# Side-chain swaps in a minibinder against a DUF3906 domain-containing protein

The target was a DUF3906 domain-containing protein from Bacillales.

Target sequence: MQRYLFEYKILPTGETSEFSHVAASEEEARQSIKERVADLEFVEPEEVEIGTLLRTLDASKQYYECEGCT

Starting binder sequence: SNSEAFKAKVKIVVKKVRRIMRDEVHKRVAAAGIKDPLEKQEFRMKQVAEVKKKAPAIVQKVGKEEGASEAETKEVMKQVS

Modelled complex:
Amino acid sequence: MQRYLFEYKILPTGETSEFSHVAASEEEARQSIKERVADLEFVEPEEVEIGTLLRTLDASKQYYECEGCT
Amino acid sequence: SNSEAFKAKVKIVVKKVRRIMRDEVHKRVAAAGIKDPLEKQEFRMKQVAEVKKKAPAIVQKVGKEEGASEAETKEVMKQVS
């Protein structure tokens, strides 16, 4: 299990943001994330475009551990 | 018919309620000024949960403004939950 951080776009507004999801694979994360983003943005799933994979992180990684702090 | 009018009213109100909820979450997230994507995501998820708790009040307000019936308002509440 890894954490996959994706860029996404909300099609009606052109707004972009990022969302991460823990899954067994990138493909599983990409398939699952559209509905999760739609719920977070209060839009329909077809209004969400999942874009580039930005990062792959350890599934246990929290925002308390930053890359510049190692 | 009445069924089509019911569906049309519900759709209008649902769209407005969702827009209000979305705008509120976006406002809160922007005001927090969080830069780390994981921290921002956790905060956003928390705000979505908090704003969803306000959905009944938002639905009642918008339903009244749009002239929605009790039945229409109930259906709106089901769809935005």

Every structure and every effect on binding described here was predicted by computation, not measured.

## K40→R

The first candidate, with K40→R in binder helix 2, was predicted to bind about as well as the starting design, which remained the reference (the best design so far). Lysine had only grazed target S17, whereas arginine formed a salt bridge with target E18. Exposed charge pairs compete with water, which may explain the lack of benefit.

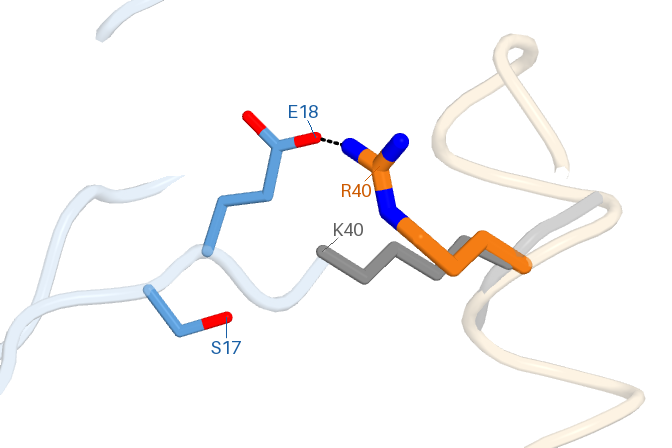
K40→R near target S17 and E18, with the old side chain gray, the new one orange and target residues blue. Here and below, any dashes link polar atoms that lie close in one sampled model; a bond that most other predictions lack is treated as absent in the text.

## L38→F

The swap L38→F, also in helix 2, was predicted to be advantageous. Leucine had rested against target R3 and Y63; phenylalanine kept R3 and exchanged Y63 for target L5, S20 and L57. Its broad ring probably covered this partly hydrophobic strand surface more fully. This candidate became the reference.

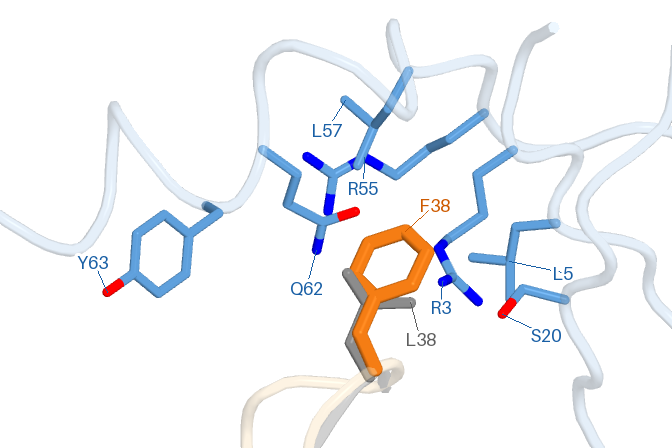
L38→F among target R3, L5, S20, L57 and Y63.

## F38→L and Q41→Y

Combining the reversal F38→L with Q41→Y, a helical turn away, gave a candidate predicted to bind far worse. In the reference, binder Q41 lay against target F19 and S20 and hydrogen-bonded to the serine's backbone and side chain. The altered binder could not be placed reliably, so its contacts offered no explanation, and the damage could not be divided between the swaps.

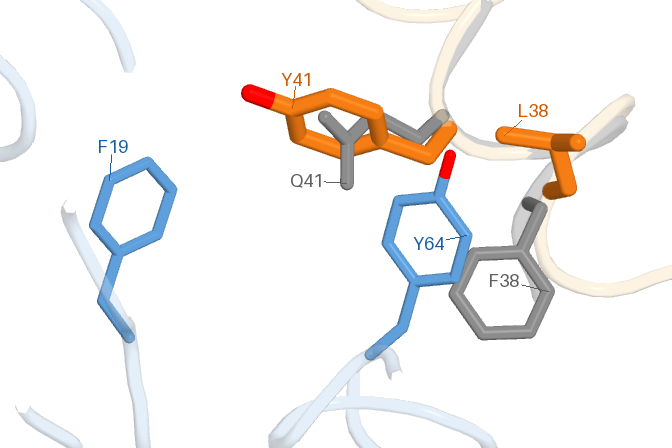
F38→L and Q41→Y near target F19 and Y64, with the old binder laid onto the new pose.

## R18→Q

With R18→Q in helix 1, the binder was predicted to bind worse. Glutamine still touched target F42 but lacked arginine's salt bridge to target E44, and binder R22 lost its hydrogen bond to the backbone of target E41. Either loss may have contributed, at least in this reference.

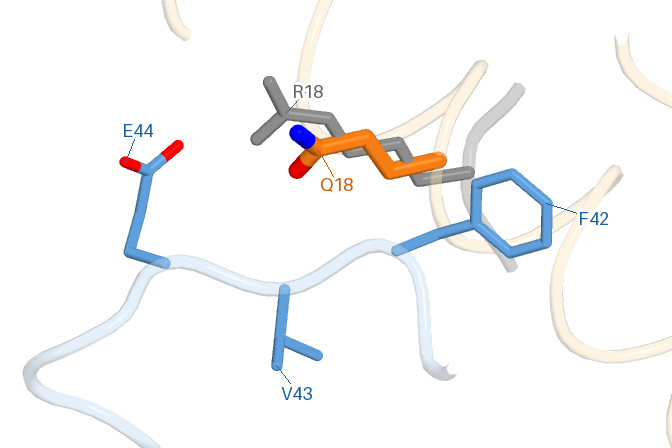
R18→Q beside target F42, V43 and E44.

## Q41→R

The helix 2 swap Q41→R was predicted to be severely damaging. The binder shifted, and arginine met target G68 and C69 instead of F19 and S20. Binder F38 also reached target C69, but binder R22 lost its salt bridges to target E15 and E41, and binder P37 left target L5. The longer, charged side chain apparently could not reproduce glutamine's fit against the strand.

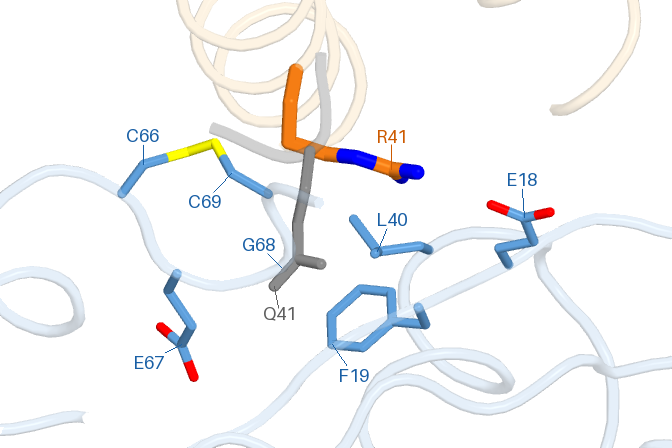
Q41→R with target F19, G68 and C69.

## F38→R

A candidate carrying F38→R in helix 2 was predicted to bind far worse. The ring's contacts with target R3, L5, S20 and L57 gave way to an arginine contact with target C66 in a displaced pose. Binder P37 and Q41 parted from target L5 and F19, respectively. A flexible cation was probably ill suited to a patch made of leucines and another arginine.

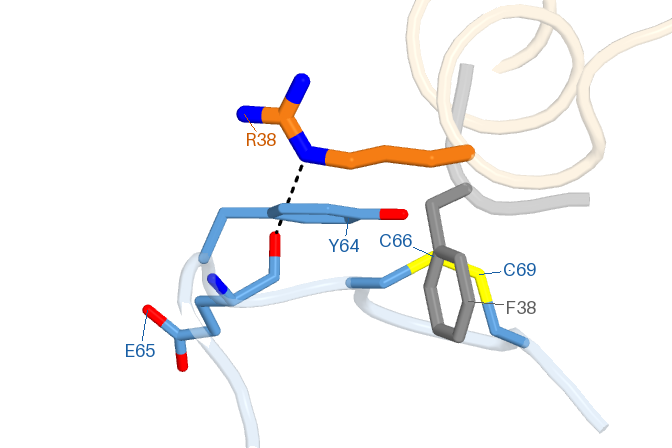
F38→R near target Y64, C66 and C69, with the old binder superimposed on the new pose.

## V25→L

The swap V25→L in helix 1 was predicted to be damaging. Both side chains touched target F42, and binder V51 gained a contact with that ring, so the contacts did not explain the result. Leucine's extra bulk may have fitted less comfortably there.

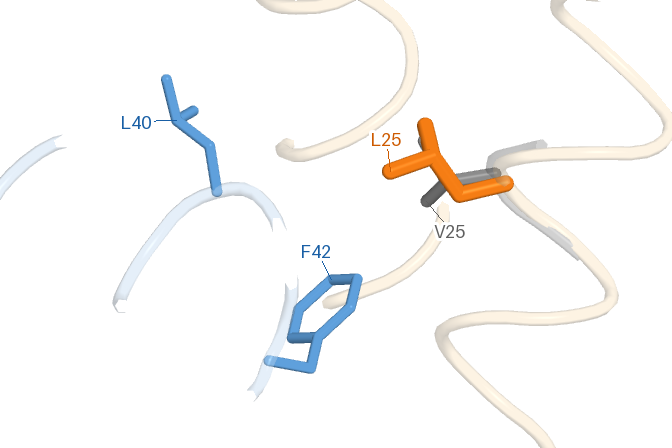
V25→L beside target L40 and F42.

## Q41→H

Introducing Q41→H into helix 2 was predicted to be highly damaging. In a shifted pose, histidine leaned on target E67 and hydrogen-bonded to its backbone, leaving target F19 and S20 behind. Binder P37 lost target L5, and binder F38 lost target R3. Hydrogen-bonding capacity alone seemed insufficient without glutamine's geometry.

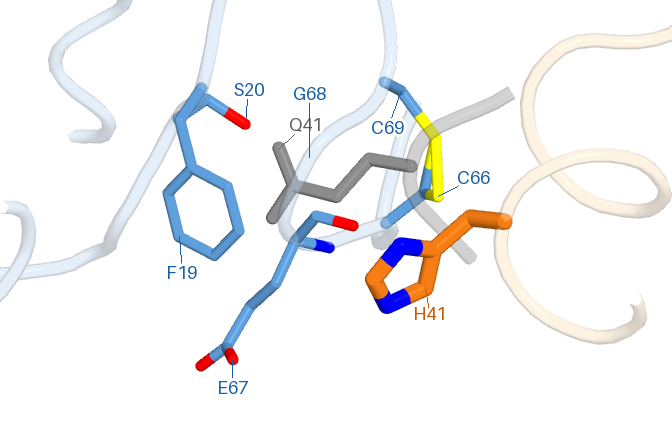
Q41→H with target F19, S20 and E67.

## V25→L and F38→Y

The candidate pairing V25→L in helix 1 with F38→Y in helix 2 was predicted to bind worse. Tyrosine retained phenylalanine's partners, target R3, L5, S20 and L57, while binder L25 and V51 again touched target F42. Because V25→L had been unfavorable alone, the decline could not be pinned on the added hydroxyl.

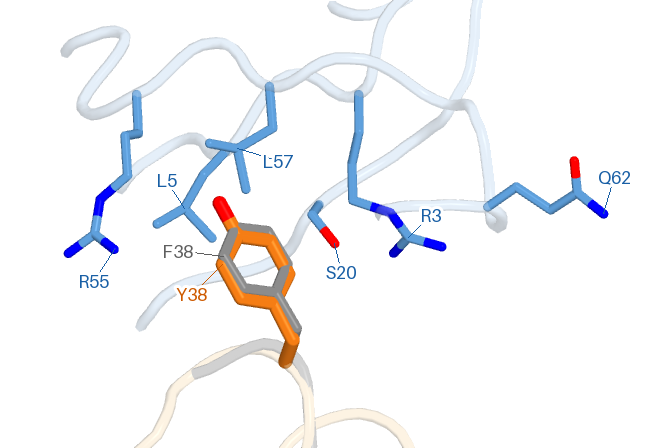
F38→Y among target R3, L5, S20 and L57.

## E42→R and R44→L

Together, E42→R and R44→L in helix 2 were predicted to be advantageous. Binder E42 had no stable partner, and its replacement merely brushed target Y64. At binder position 44, leucine gave up a hydrogen bond to target Y8 and a salt bridge to target E41 but stayed against target L40, which binder M45 now also contacted.

A more hydrophobic surface around target L40 may have outweighed the polar losses, although neither swap was tested alone. Both joined F38 in the new reference.

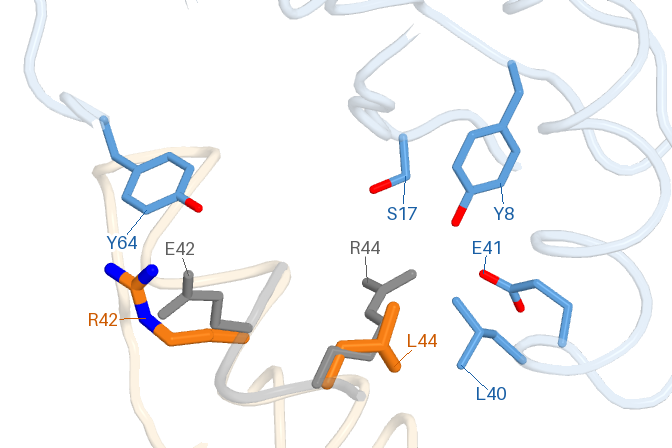
R44→L and E42→R with target Y8, L40, E41 and Y64.

## R22→N and K52→H

With R22→N in helix 1 and K52→H in helix 2, the candidate was predicted to bind worse. Both new residues touched target F42, and asparagine hydrogen-bonded to target E41. However, arginine's salt bridges to target E15 and E41 vanished, as did lysine's to target D39, and binder V48 lost target F42. Removing positive charge opposite this acidic surface was a plausible cause, with each swap's share unknown.

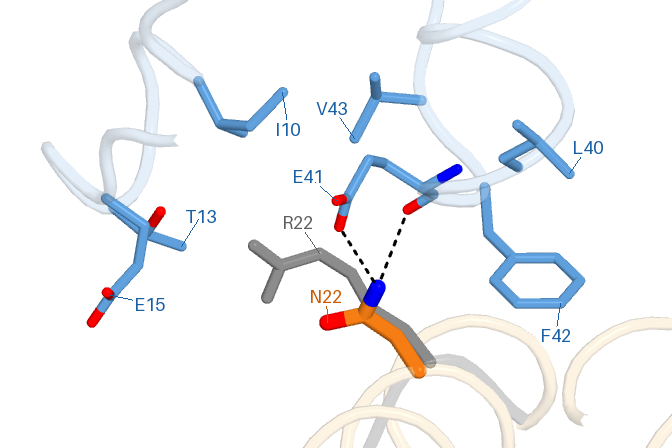
R22→N near target E15, E41 and F42.

## V48→L

The helix 2 swap V48→L was predicted to be severely damaging. Leucine kept valine's partners, target L40 and F42, and binder P37 gained target E18. In helix 1, however, R18 lost its salt bridge to target E44, R22 its hydrogen bond to the backbone of target E41, and V25 its contact with target F42. The larger side chain may have wedged these neighbors away.

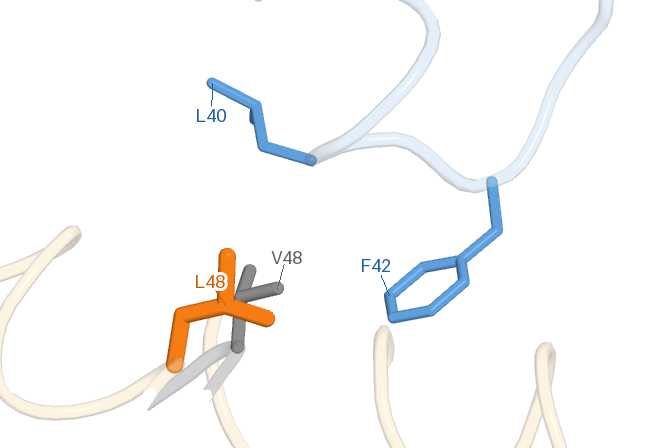
V48→L against target L40 and F42.

## V14→T

In helix 1, V14→T was predicted to be tolerated, and the reference was kept. Neither valine nor the similarly shaped, more polar threonine made lasting contact with the target, which probably explained the indifference.

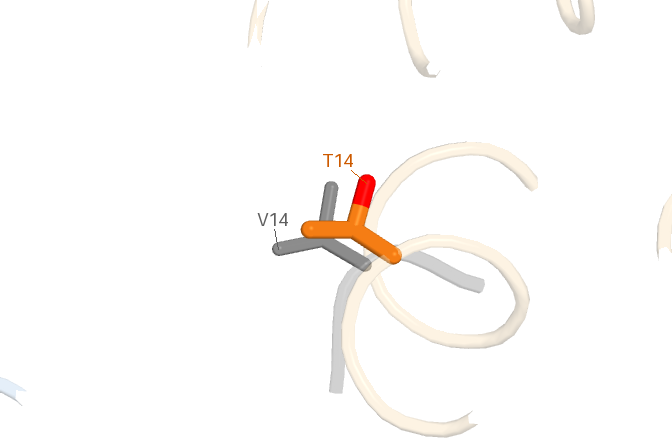
V14→T, with no target residue close enough to be drawn.

## K15→R and R18→Q

A candidate with K15→R and R18→Q, both in helix 1, was predicted to bind much like the reference and was not retained. Binder position 15, previously unengaged, formed a salt bridge with target E47. Glutamine kept target F42 but lost the bridge to target E44, and binder V48 lost target F42. The new bridge might have compensated, or R18 might simply have mattered less in this reference.

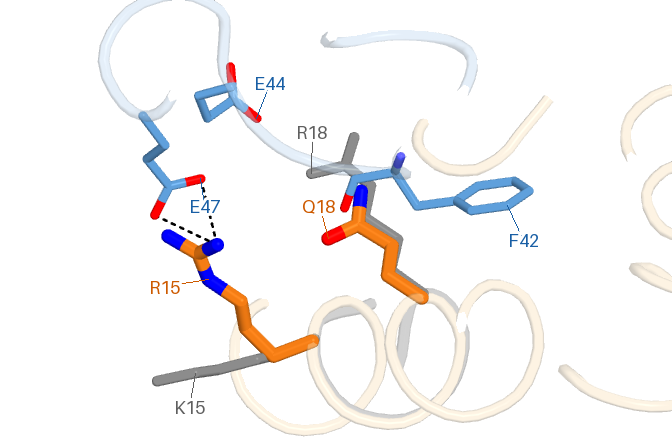
R18→Q and K15→R with target F42, E44 and E47.

## Q41→I

After Q41→I in helix 2, the binder was predicted to bind worse. Isoleucine stayed against target F19 and reached target T70, but its nonpolar side chain could not hydrogen-bond to target S20. The penalty was milder than with arginine or histidine, yet again suggested that those bonds mattered.

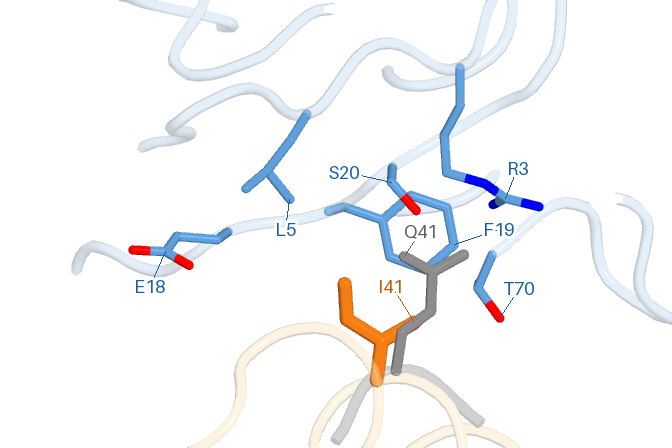
Q41→I near target F19, S20 and T70.

## R18→Q and K46→E

The combination of R18→Q in helix 1 and K46→E in helix 2 was predicted to be tolerated, leaving the reference in place. Glutamine again kept target F42 without bridging to target E44, and binder position 46 had no persistent contact before or after. With no replacement bridge formed, the link to target E44 appeared dispensable in this setting.

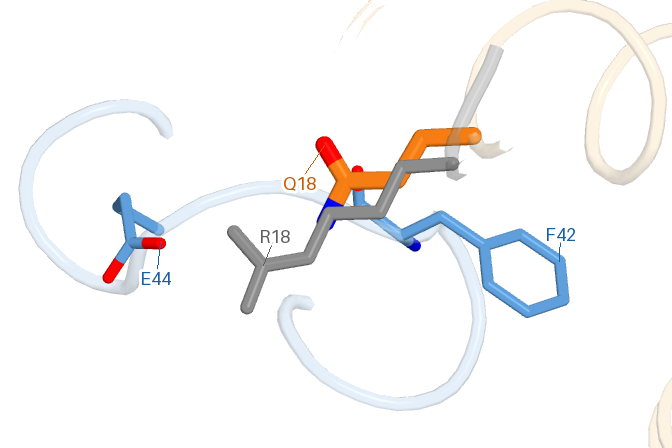
R18→Q beside target F42 and E44.

## K15→R and E66→D

Predicted binding was essentially unchanged by K15→R in helix 1 with E66→D in helix 2, and neither swap was kept. Neither position engaged the target steadily in either form, and the earlier salt bridge to target E47 did not recur.

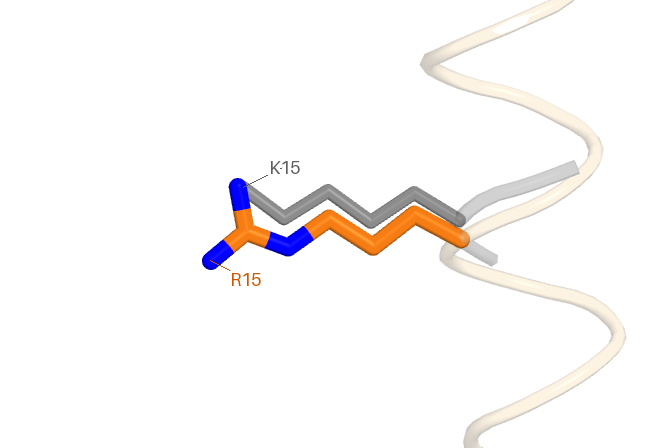
K15→R, with no target residue near enough to be shown.

## K15→R

On its own, K15→R was predicted to be tolerated without benefit and was not adopted. Like lysine, arginine found no lasting partner from this helix 1 position, suggesting that its bridge to target E47 had been incidental.

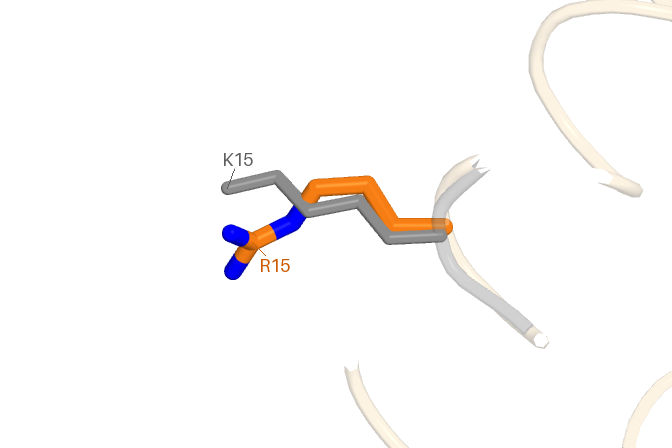
K15→R, with no target residue within drawing range.

## The final design and the target's preferences

The best design carried L38→F, E42→R and R44→L. It was predicted to bind better than the starting design, and its interface was modelled with confidence.

Final binder sequence: SNSEAFKAKVKIVVKKVRRIMRDEVHKRVAAAGIKDPFEKQRFLMKQVAEVKKKAPAIVQKVGKEEGASEAETKEVMKQVS

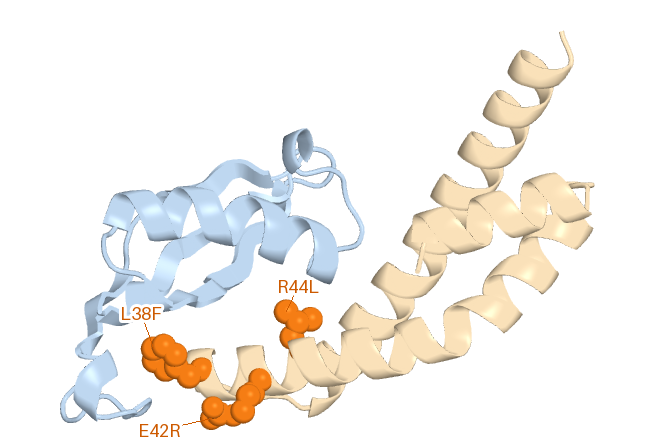
The final complex, with the target pale blue, the binder pale orange and the side chains that differ from the start as orange spheres.

Along the target's strands, the predictions favored phenylalanine at binder position 38, covering target R3, L5, S20, R55 and L57, with binder P37 alongside. They also favored glutamine at binder position 41, hydrogen-bonded to target S20. Every candidate that replaced this glutamine fared worse, and arginine at either position, or histidine at 41, displaced the binder.

Around target L40 and F42, the favored design presented a hydrophobic surface of binder M21, V25, L44, M45 and V48, although L44 was only assessed together with binder R42. Compact valines were preferred to leucines at 25 and especially 48. At the acidic rim, the predictions favored keeping binder R22 and K52, tested only as a pair, opposite target E15, E41 and D39. The value of binder R18 depended on context, and the swaps tried at binder positions 14, 15, 40, 46 and 66 brought no evident gain. Overall, the predictions argued against crowding the valine sites, stripping positive charge from the rim or giving up the hydrogen bonds to target S20.